The target is a polymerase nucleotidyl transferase domain-containing protein from Thermoprotei.

Target sequence: MSSWVKFRFSHLRRWKEYTEKVAKAVRDLEPNAEVYVIGGVAEDRITVLSDIDILIVIKRKLNNKERKRLRVEILLRAMDAYELPFDAPVEIHLENEDEAKRFFELSKKVIRIS

Starting nanobody, numbered sequentially along the chain: QVQLVESGGGSVQAGGSLRLSCAASGQISDADFNGWFRQAPGKEREGVAALFFDVGKTYYADSVKGRFTVSLDNAKNTVYLQMNSLKPEDTALYYCAAMASRGSGRSPKRTIHYWGQGTQVTVSA

Computed backbone of the complex, before any changes:
């Protein structure tokens, strides 16, 4: 197994750990939000090119600037307070309840983290 | 759509310096962050440095802390990686990446990762 494949799988194997770190950061910043894993990790179709897709359902509306700021704040908190590696292959999807409906409708499986 | 083009790679002796550039076709500061990654032959791609544009926060791999610096020149729409005190183990293909939200007018925004083609850095003993 090449070192590239081994490196990617070592991060992908840690998806539960990484999503817990993100969920802790979310809880600090948005205590009423829900955190889910979606996409290939949730649907058991992980490849070496996969990201860990994290859906965060926010209980309020955000404009585009607030959404960008909050996504960055969550990542920074996860890295600084909870030791998420800055090169972890996570992707944050910040959606309000209405926006999140599309993710639930299109997903075959989701995994709730908090 | 954003296209990223790396440049500034080359050959240098250990102890030398190089500055990599990452030029973007779209407004790079609209992204959440820029990242530099590297991959040596037969090794995994690893994160080298990251710059979060809104707050100016930077992160570095332990192996490069104190030697590498990431910065933005917003006027030139270019991110730089200044590499000092280079070592043979820094030899790799270096990639620029950016993460930005993008979506259609009727779809929720999606985070999209953009990658350049890479620029080679070779450090001889």
């Amino acid at each position: 197994m090449s070192s590239w494949v081994k490196f990617r799988f070592s991060h992908l194997r840690r998806w539960k750990e990484y999503t817990e770190k993100v969920a802790k950061a979310v809880r600090d910043l948005e205590p009423n939000a829900e955190v889910y894993v979606i996409g290939g990790v949730a649907e058991d179709r992980i490849t070496v090119l996969s990201d860990i897709d994290i859906l965060i359902v926010i209980k309020r509306k955000l404009n585009n600037k607030e959404r960008k700021r909050l996504r960055v704040e969550i990542l920074l908190r996860a890295m600084d307070a909870y030791e998420l590696p800055f090169d972890a292959p996570v992707e944050i999807h910040l959606e309000n309840e209405d926006e999140a409906k599309r993710f639930f409708e299109l997903s075959k499986k989701v995994i709730r983290i908090s | 759509q954003v296209q990223l083009v790396e440049s500034g790679g080359g050959s240098v002796q250990a102890g030398g310096s190089l500055r990599l550039s990452c030029a973007a076709s779209g407004q790079i500061s609209d992204a959440d962050f820029n990242g530099w990654f590297r991959q040596a032959p037969g090794k995994e791609r690893e994160g080298v440095a990251a710059l979060f544009f809104d707050v100016g926060k930077t992160y570095y791999a332990d192996s490069v802390k104190g030697r590498f610096t990431v910065s933005l020149d917003n006027a030139k729409n270019t991110v730089y990686l200044q590499m000092n005190s280079l070592k043979p183990e820094d030899t790799a293909l270096y990639y620029c990446a950016a993460m930005a939200s993008r979506g259609s007018g009727r779809s929720p925004k999606r985070t999209i990762h953009y990658w350049g083609q890479g620029t080679q850095v070779t450090v001889s003993a």

All structures and outcomes here were computed, and none has been confirmed by experiment.

## Mutant 1: A50Y

A50Y, in the binder's CDR2, was predicted to be very harmful. Ala50 had rested against the target's Phe86, and with tyrosine there the complex could not be modelled reliably. The large ring probably did not fit the space beside Phe86.

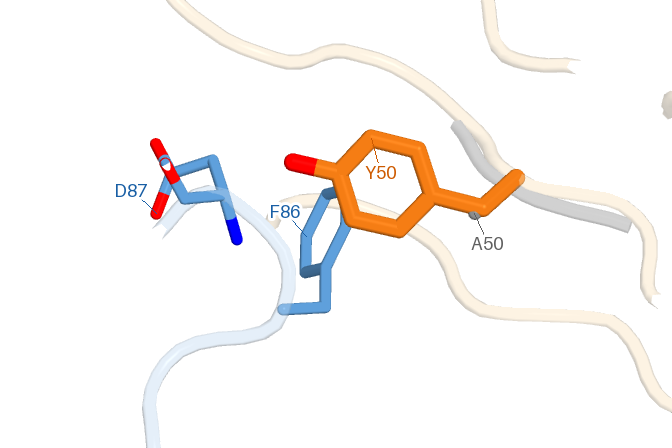
A50Y overlaid on the earlier pose near Phe86 and Asp87, with the old side chain gray, the new one orange and target residues blue. These views use one predicted model apiece and draw its polar contacts as dashes; the text counts only contacts that most of the models share.

## Mutant 2: D30E and S101N

D30E in CDR1 and S101N in CDR3 were together predicted to be harmless, but brought no gain. Asp30 had made a backbone hydrogen bond with the target's Lys68, and Ser101 a hydrogen bond with its Arg71. The longer replacements only grazed those partners, and the binder's Lys57 lost its salt bridge to the target's Asp80. Apparently none of these polar links was essential, though the starting design stayed in place.

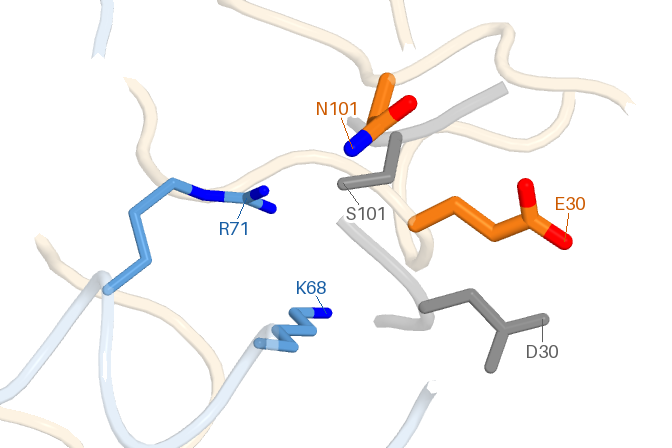
S101N and D30E beside the target's Lys68 and Arg71.

## Mutant 3: S29N, Y59S and T111S

Combining S29N (CDR1), Y59S (CDR2) and T111S (CDR3) was expected to reduce affinity sharply. No dependable binding mode emerged. Ser29 had only brushed the target's Lys68, and Thr111 had leaned on its Glu91. Tyr59 had done much more, covering the target's Leu76, Met79, Asp80 and Phe86 while hydrogen bonding to Asp80. Serine cannot fill that space, making Y59S the likeliest cause, although it was not tested alone.

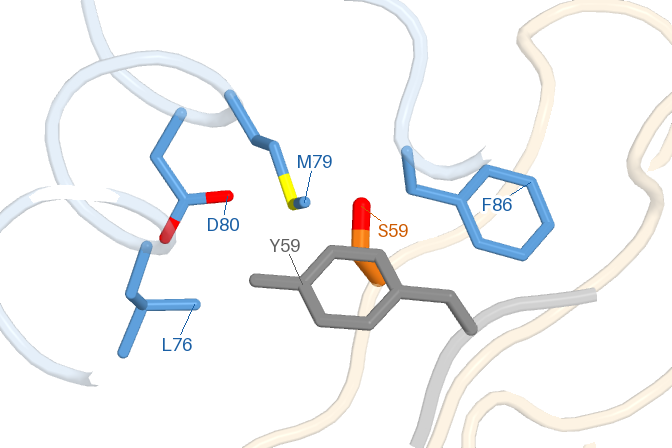
Y59S with the target's Leu76, Met79, Asp80 and Phe86.

## Mutant 4: F33M and S101F

F33M in CDR1 with S101F in CDR3 was predicted to be helpful. Phe33 had no consistent partner, whereas Met33 just reached the target's Phe86. Phe101 traded serine's hydrogen bond to Arg71 for broad contact with Arg67, Lys68 and Arg71 on a target helix. These residues have charged tips but long hydrocarbon stems, which can make a good bed for an aromatic ring. The binder's Lys109 also settled against Arg67. Both mutations were carried forward in what became the best design so far.

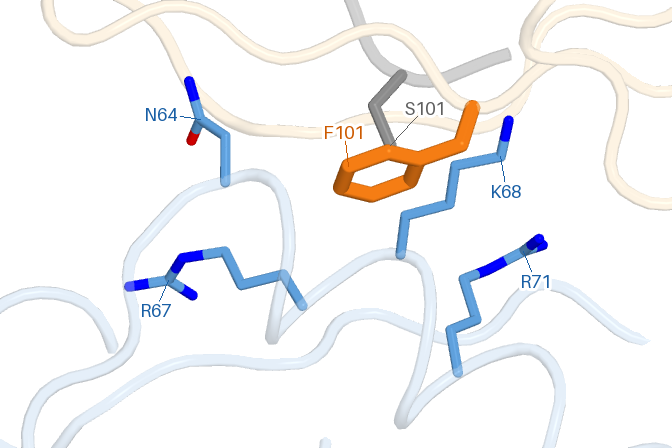
S101F among the target's Asn64, Arg67, Lys68 and Arg71.

## Mutant 5: D32I, F52P and R110N

The prediction for D32I (CDR1), F52P (CDR2) and R110N (CDR3) was a large drop in affinity. Ile32 kept contact with the target's Val72 but could not reproduce aspartate's salt bridge to Arg71. Pro52 retained the target's Leu76 and lost Met79. Asn110 did form hydrogen bonds with the target's Glu91 and Ile92, where arginine had been only loosely engaged. The binder also moved, pulling its Tyr59 off Leu76. New polar bonds seemingly could not offset the losses on the helix.

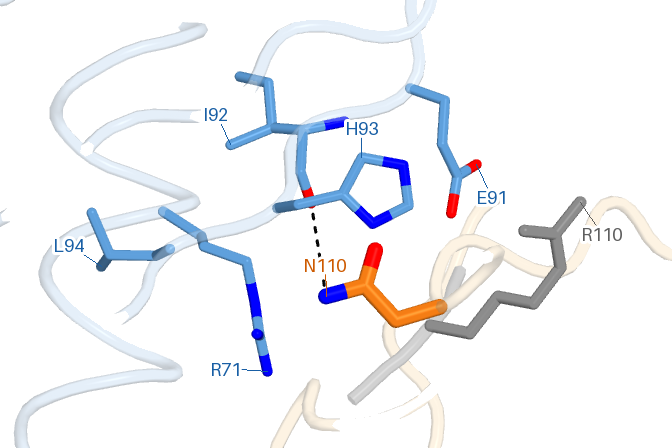
R110N near the target's Arg71, Glu91, Ile92, His93 and Leu94.

## Mutant 6: D30N and F101W

D30N in CDR1 paired with F101W in CDR3 was predicted to be strongly harmful. Asn30 let go of the target's Lys68. Trp101 left phenylalanine's site on Arg67, Lys68 and Arg71, and merely skimmed the target's Leu75, Glu91 and Ile92. The repositioned binder also lost its hydrogen bond to Asp87 and salt bridge to Asp80. Tryptophan may have been too bulky for the site, though D30N could share the blame.

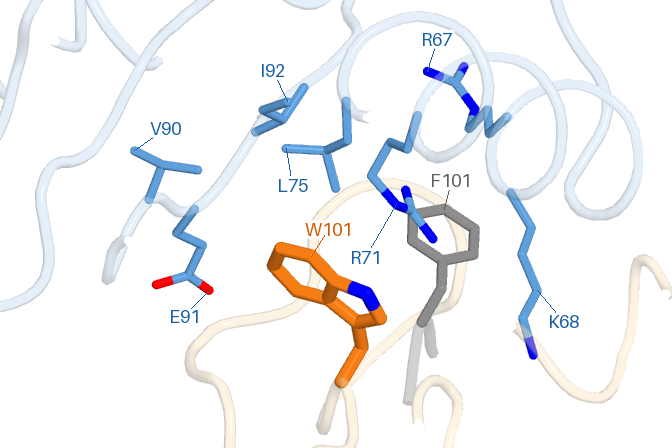
F101W with target residues including Arg67, Lys68, Arg71, Leu75, Glu91 and Ile92.

## Mutant 7: A50E, K57R and F101D

A50E and K57R in CDR2, together with F101D in CDR3, were expected to reduce affinity greatly. Arg57 preserved the salt bridge to the target's Asp80 and added contact with Leu76. Glu50 still met the target's Phe86, but placed a charge against a hydrophobic ring. Asp101 paired with the target's Arg71 at the cost of phenylalanine's wider coverage, and the binder sat differently. Either new acid could explain the loss.

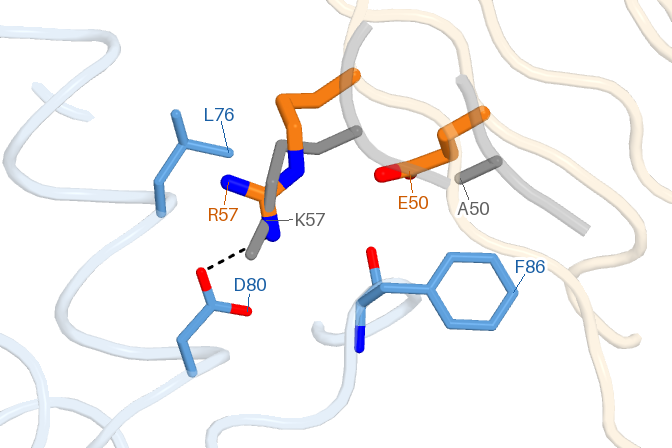
K57R and A50E beside the target's Leu76, Asp80 and Phe86.

## Mutant 8: M33F

On its own, the CDR1 reversion M33F was predicted to be harmful. The light touch on the target's Phe86 disappeared. In CDR3, Lys109 left the target's Arg67, while Arg110 approached the similarly charged Arg102. Met33 therefore mattered alongside Phe101 despite its slight contact, perhaps by influencing how the loops sat.

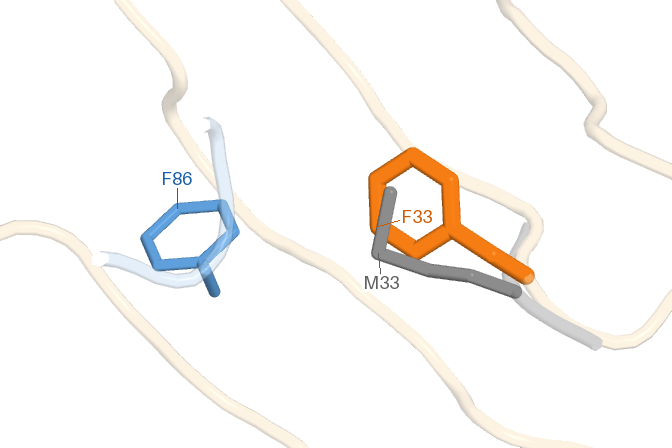
M33F near the target's Phe86.

## Mutant 9: D32I, A50G and D54E

A steep fall in affinity was predicted for D32I in CDR1 with A50G and D54E in CDR2. As the binder moved, Ile32 gave up both the salt bridge to the target's Arg71 and the contact with Val72. Gly50, lacking a side chain, hardly reached the target's Phe86, and position 54 remained peripheral. Both mutants containing D32I had now fared badly, suggesting a preference for an acid there, though neither isolated it.

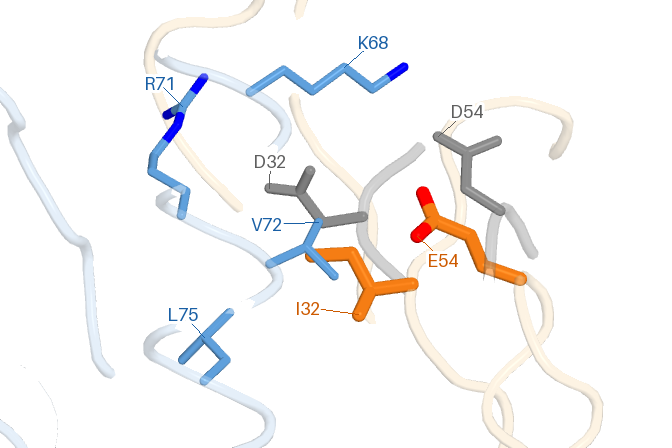
D32I and D54E with the target's Lys68, Arg71, Val72 and Leu75.

## Mutant 10: R110Y and T111V

The neighbouring CDR3 mutations R110Y and T111V were expected to reduce affinity. Tyr110 lay against the target's Glu91 more closely than arginine had. However, Thr111 had hydrogen bonded to the target's Arg71 and Glu91, and valine, with no hydroxyl, only grazed Val90. The binder's placement changed too, separating its framework residue Glu44 from the target's Phe7.

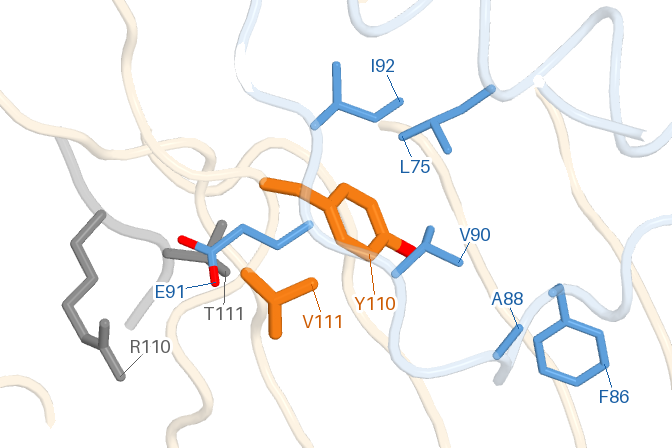
R110Y and T111V, with the old binder overlaid on the new pose, near target residues including Phe86, Val90, Glu91 and Ile92.

## Mutant 11: A50I, P108R and T111V

A50I in CDR2 with P108R and T111V in CDR3 was predicted to be harmless, though no better. Ile50 maintained contact with the target's Phe86, so this site could accept a moderately larger hydrophobic residue. Arg108 lost proline's contact with the target's Arg102. This time Val111 stayed against Glu91 and kept the backbone hydrogen bond. Threonine's hydroxyl thus seemed dispensable, hinting that R110Y or the altered pose had hurt the previous mutant. None of these mutations was kept.

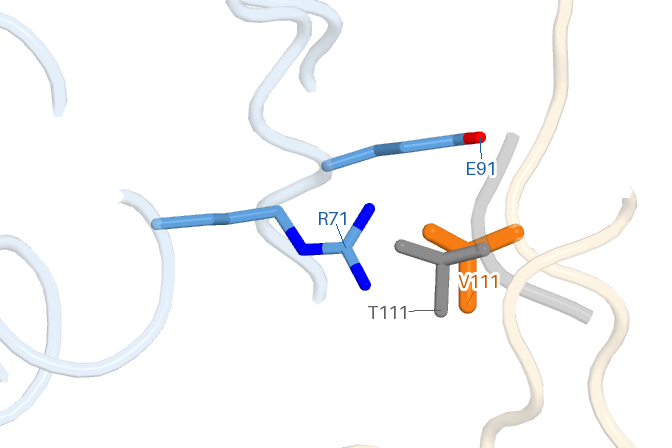
T111V beside the target's Arg71 and Glu91.

## Mutant 12: G103I

G103I in CDR3 was expected to leave affinity about unchanged. Isoleucine made firmer contact with the target's Asn64 than glycine had, but a hydrophobic side chain probably gained little from this polar partner. Gly103 stayed.

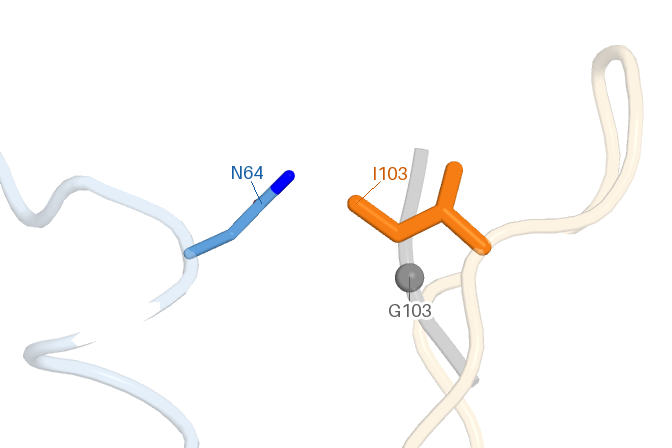
G103I next to the target's Asn64.

## Mutant 13: V55T and Y59N

Two CDR2 mutations, V55T and Y59N, were predicted to be severely harmful. The binder could no longer be placed with any certainty. Val55 had been at the fringe of the target's Leu76, while Tyr59 had spanned Leu76, Met79, Asp80 and Phe86. As with serine, a small polar replacement for Tyr59 probably left this largely hydrophobic patch uncovered.

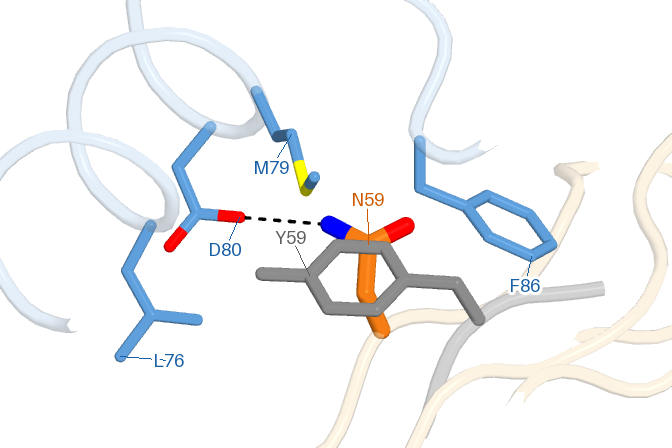
Y59N with the target's Leu76, Met79, Asp80 and Phe86.

## Mutant 14: D30Y and F101M

With D30Y in CDR1 and F101M in CDR3, affinity was expected to fall. Tyr30 retained the hydrogen bond to the target's Lys68, which used the backbone and so needed no particular side chain. Met101 made only faint contact with the target's Arg67 and Lys68, and lost Arg71. A flexible chain seemed a poor substitute for phenylalanine's flat ring, although D30Y was not tested separately.

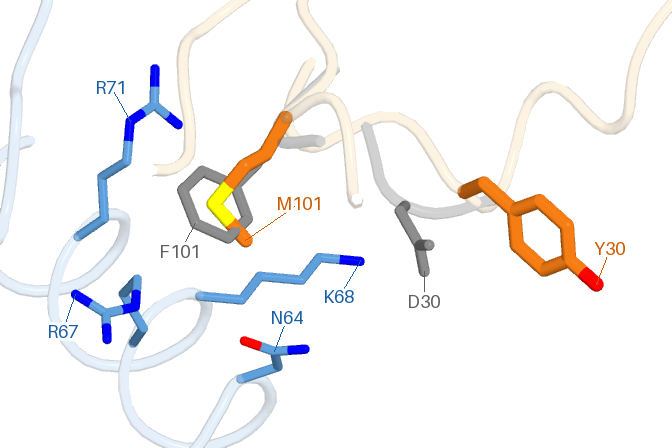
F101M and D30Y near the target's Asn64, Arg67, Lys68 and Arg71.

## Mutant 15: K109P

The single CDR3 mutation K109P was predicted to enhance affinity. Lys109 had formed a salt bridge with the target's Glu99, but also held its positive charge close to Arg67. Proline gave up the bridge, removed the repulsion and nestled against Arg67 and Arg71, while the binder's Asp32 gained contact with Lys68. Stiffening the loop may also have helped. Pro109 joined the best design so far.

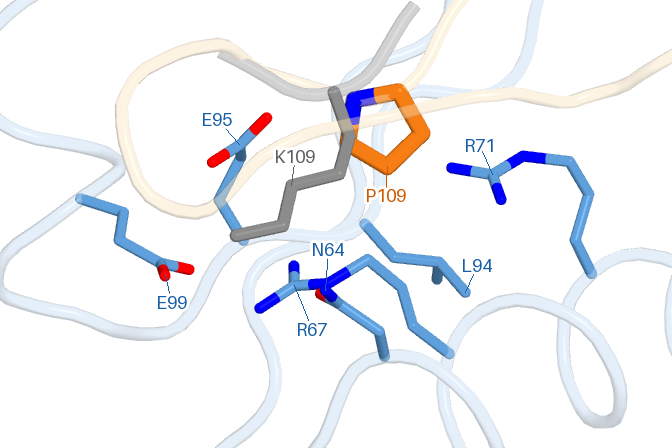
K109P with target residues including Asn64, Arg67, Arg71 and Glu99.

## Mutant 16: Y59L

Y59L in CDR2 was predicted to be very harmful. Leucine still touched the target's Leu76, Met79, Asp80 and Phe86, but could not hydrogen bond to Asp80. The binder changed position, and its Gly47 lost a backbone hydrogen bond with the target's Asp87. Hydrophobicity alone was apparently not enough: tyrosine's ring, its hydroxyl or both were needed.

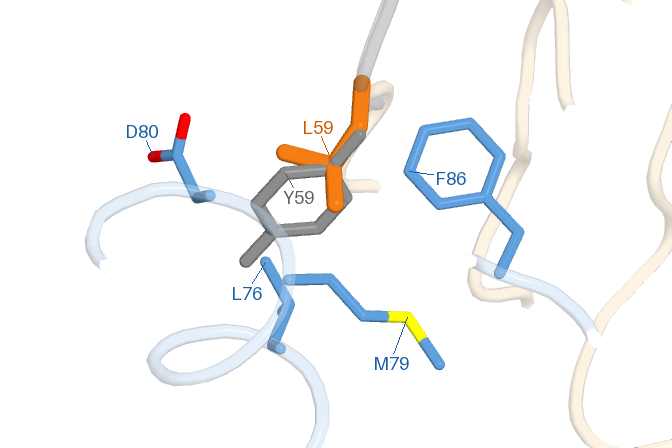
Y59L, with the old binder overlaid on the new pose, beside the target's Leu76, Met79, Asp80 and Phe86.

## Mutant 17: D32E, F52Y and S107G

Together, D32E (CDR1), F52Y (CDR2) and S107G (CDR3) were predicted to be helpful. Asp32 had by now paired with the target's Lys68; the longer glutamate formed its salt bridge with Arg71 instead, still touching Lys68 and Val72. Tyr52 covered the target's Leu76 and Met79 as phenylalanine had, and Gly107 dropped a marginal contact with Arg102. These modest changes did not reveal which mutation supplied the gain. All three were kept.

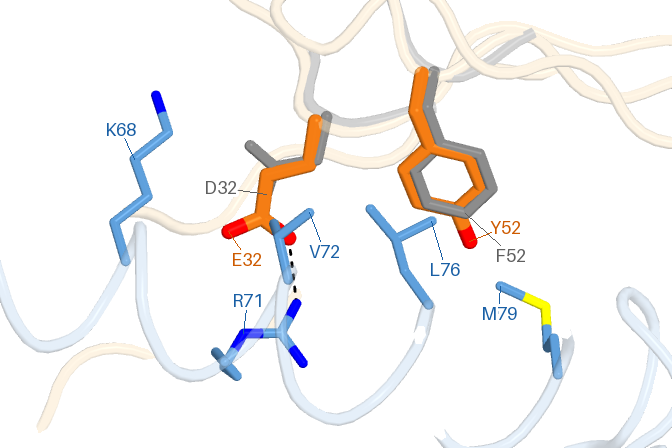
D32E and F52Y with the target's Lys68, Arg71, Val72, Leu76 and Met79.

## What this target wants

Mutant 17 was the best design overall, predicted to bind far better than the start, with a confidently modelled interface. It carried D32E, F33M, F52Y, S101F, S107G and K109P.

Final sequence: QVQLVESGGGSVQAGGSLRLSCAASGQISDAEMNGWFRQAPGKEREGVAALYFDVGKTYYADSVKGRFTVSLDNAKNTVYLQMNSLKPEDTALYYCAAMAFRGSGRGPPRTIHYWGQGTQVTVSA

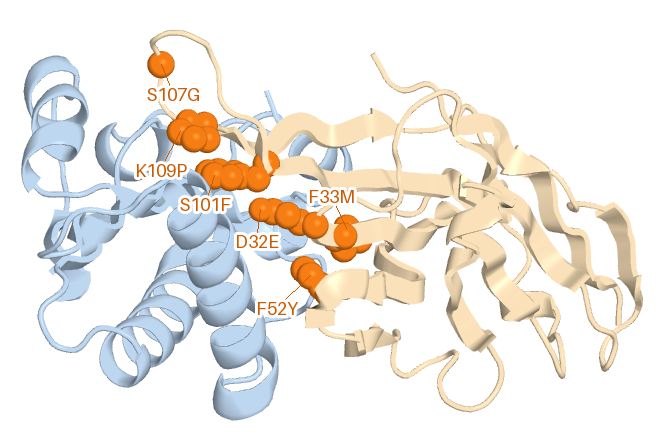
The final complex, with the target pale blue, the binder pale orange and side chains that differ from the start as orange spheres.

On the target's patch of Leu76, Met79, Asp80 and Phe86, the predictions favor tyrosine at binder position 59, an aromatic ring at 52 and alanine or isoleucine at 50. Along the basic helix bearing Arg67, Lys68 and Arg71, they favor an acid at 32, phenylalanine at 101 and proline at 109, with methionine at 33 in support. Framework contacts with the target's Phe7, Ser10 and Asp87, and the binder's Thr111 against Glu91, completed the modelled interface.

The predictions argue against replacing Tyr59, putting tyrosine at 50, or keeping lysine at 109 beside the target's Arg67. Less certainly, since these mutations came with others, they also disfavor removing the acid at 32 or exchanging Phe101 for tryptophan, methionine or aspartate.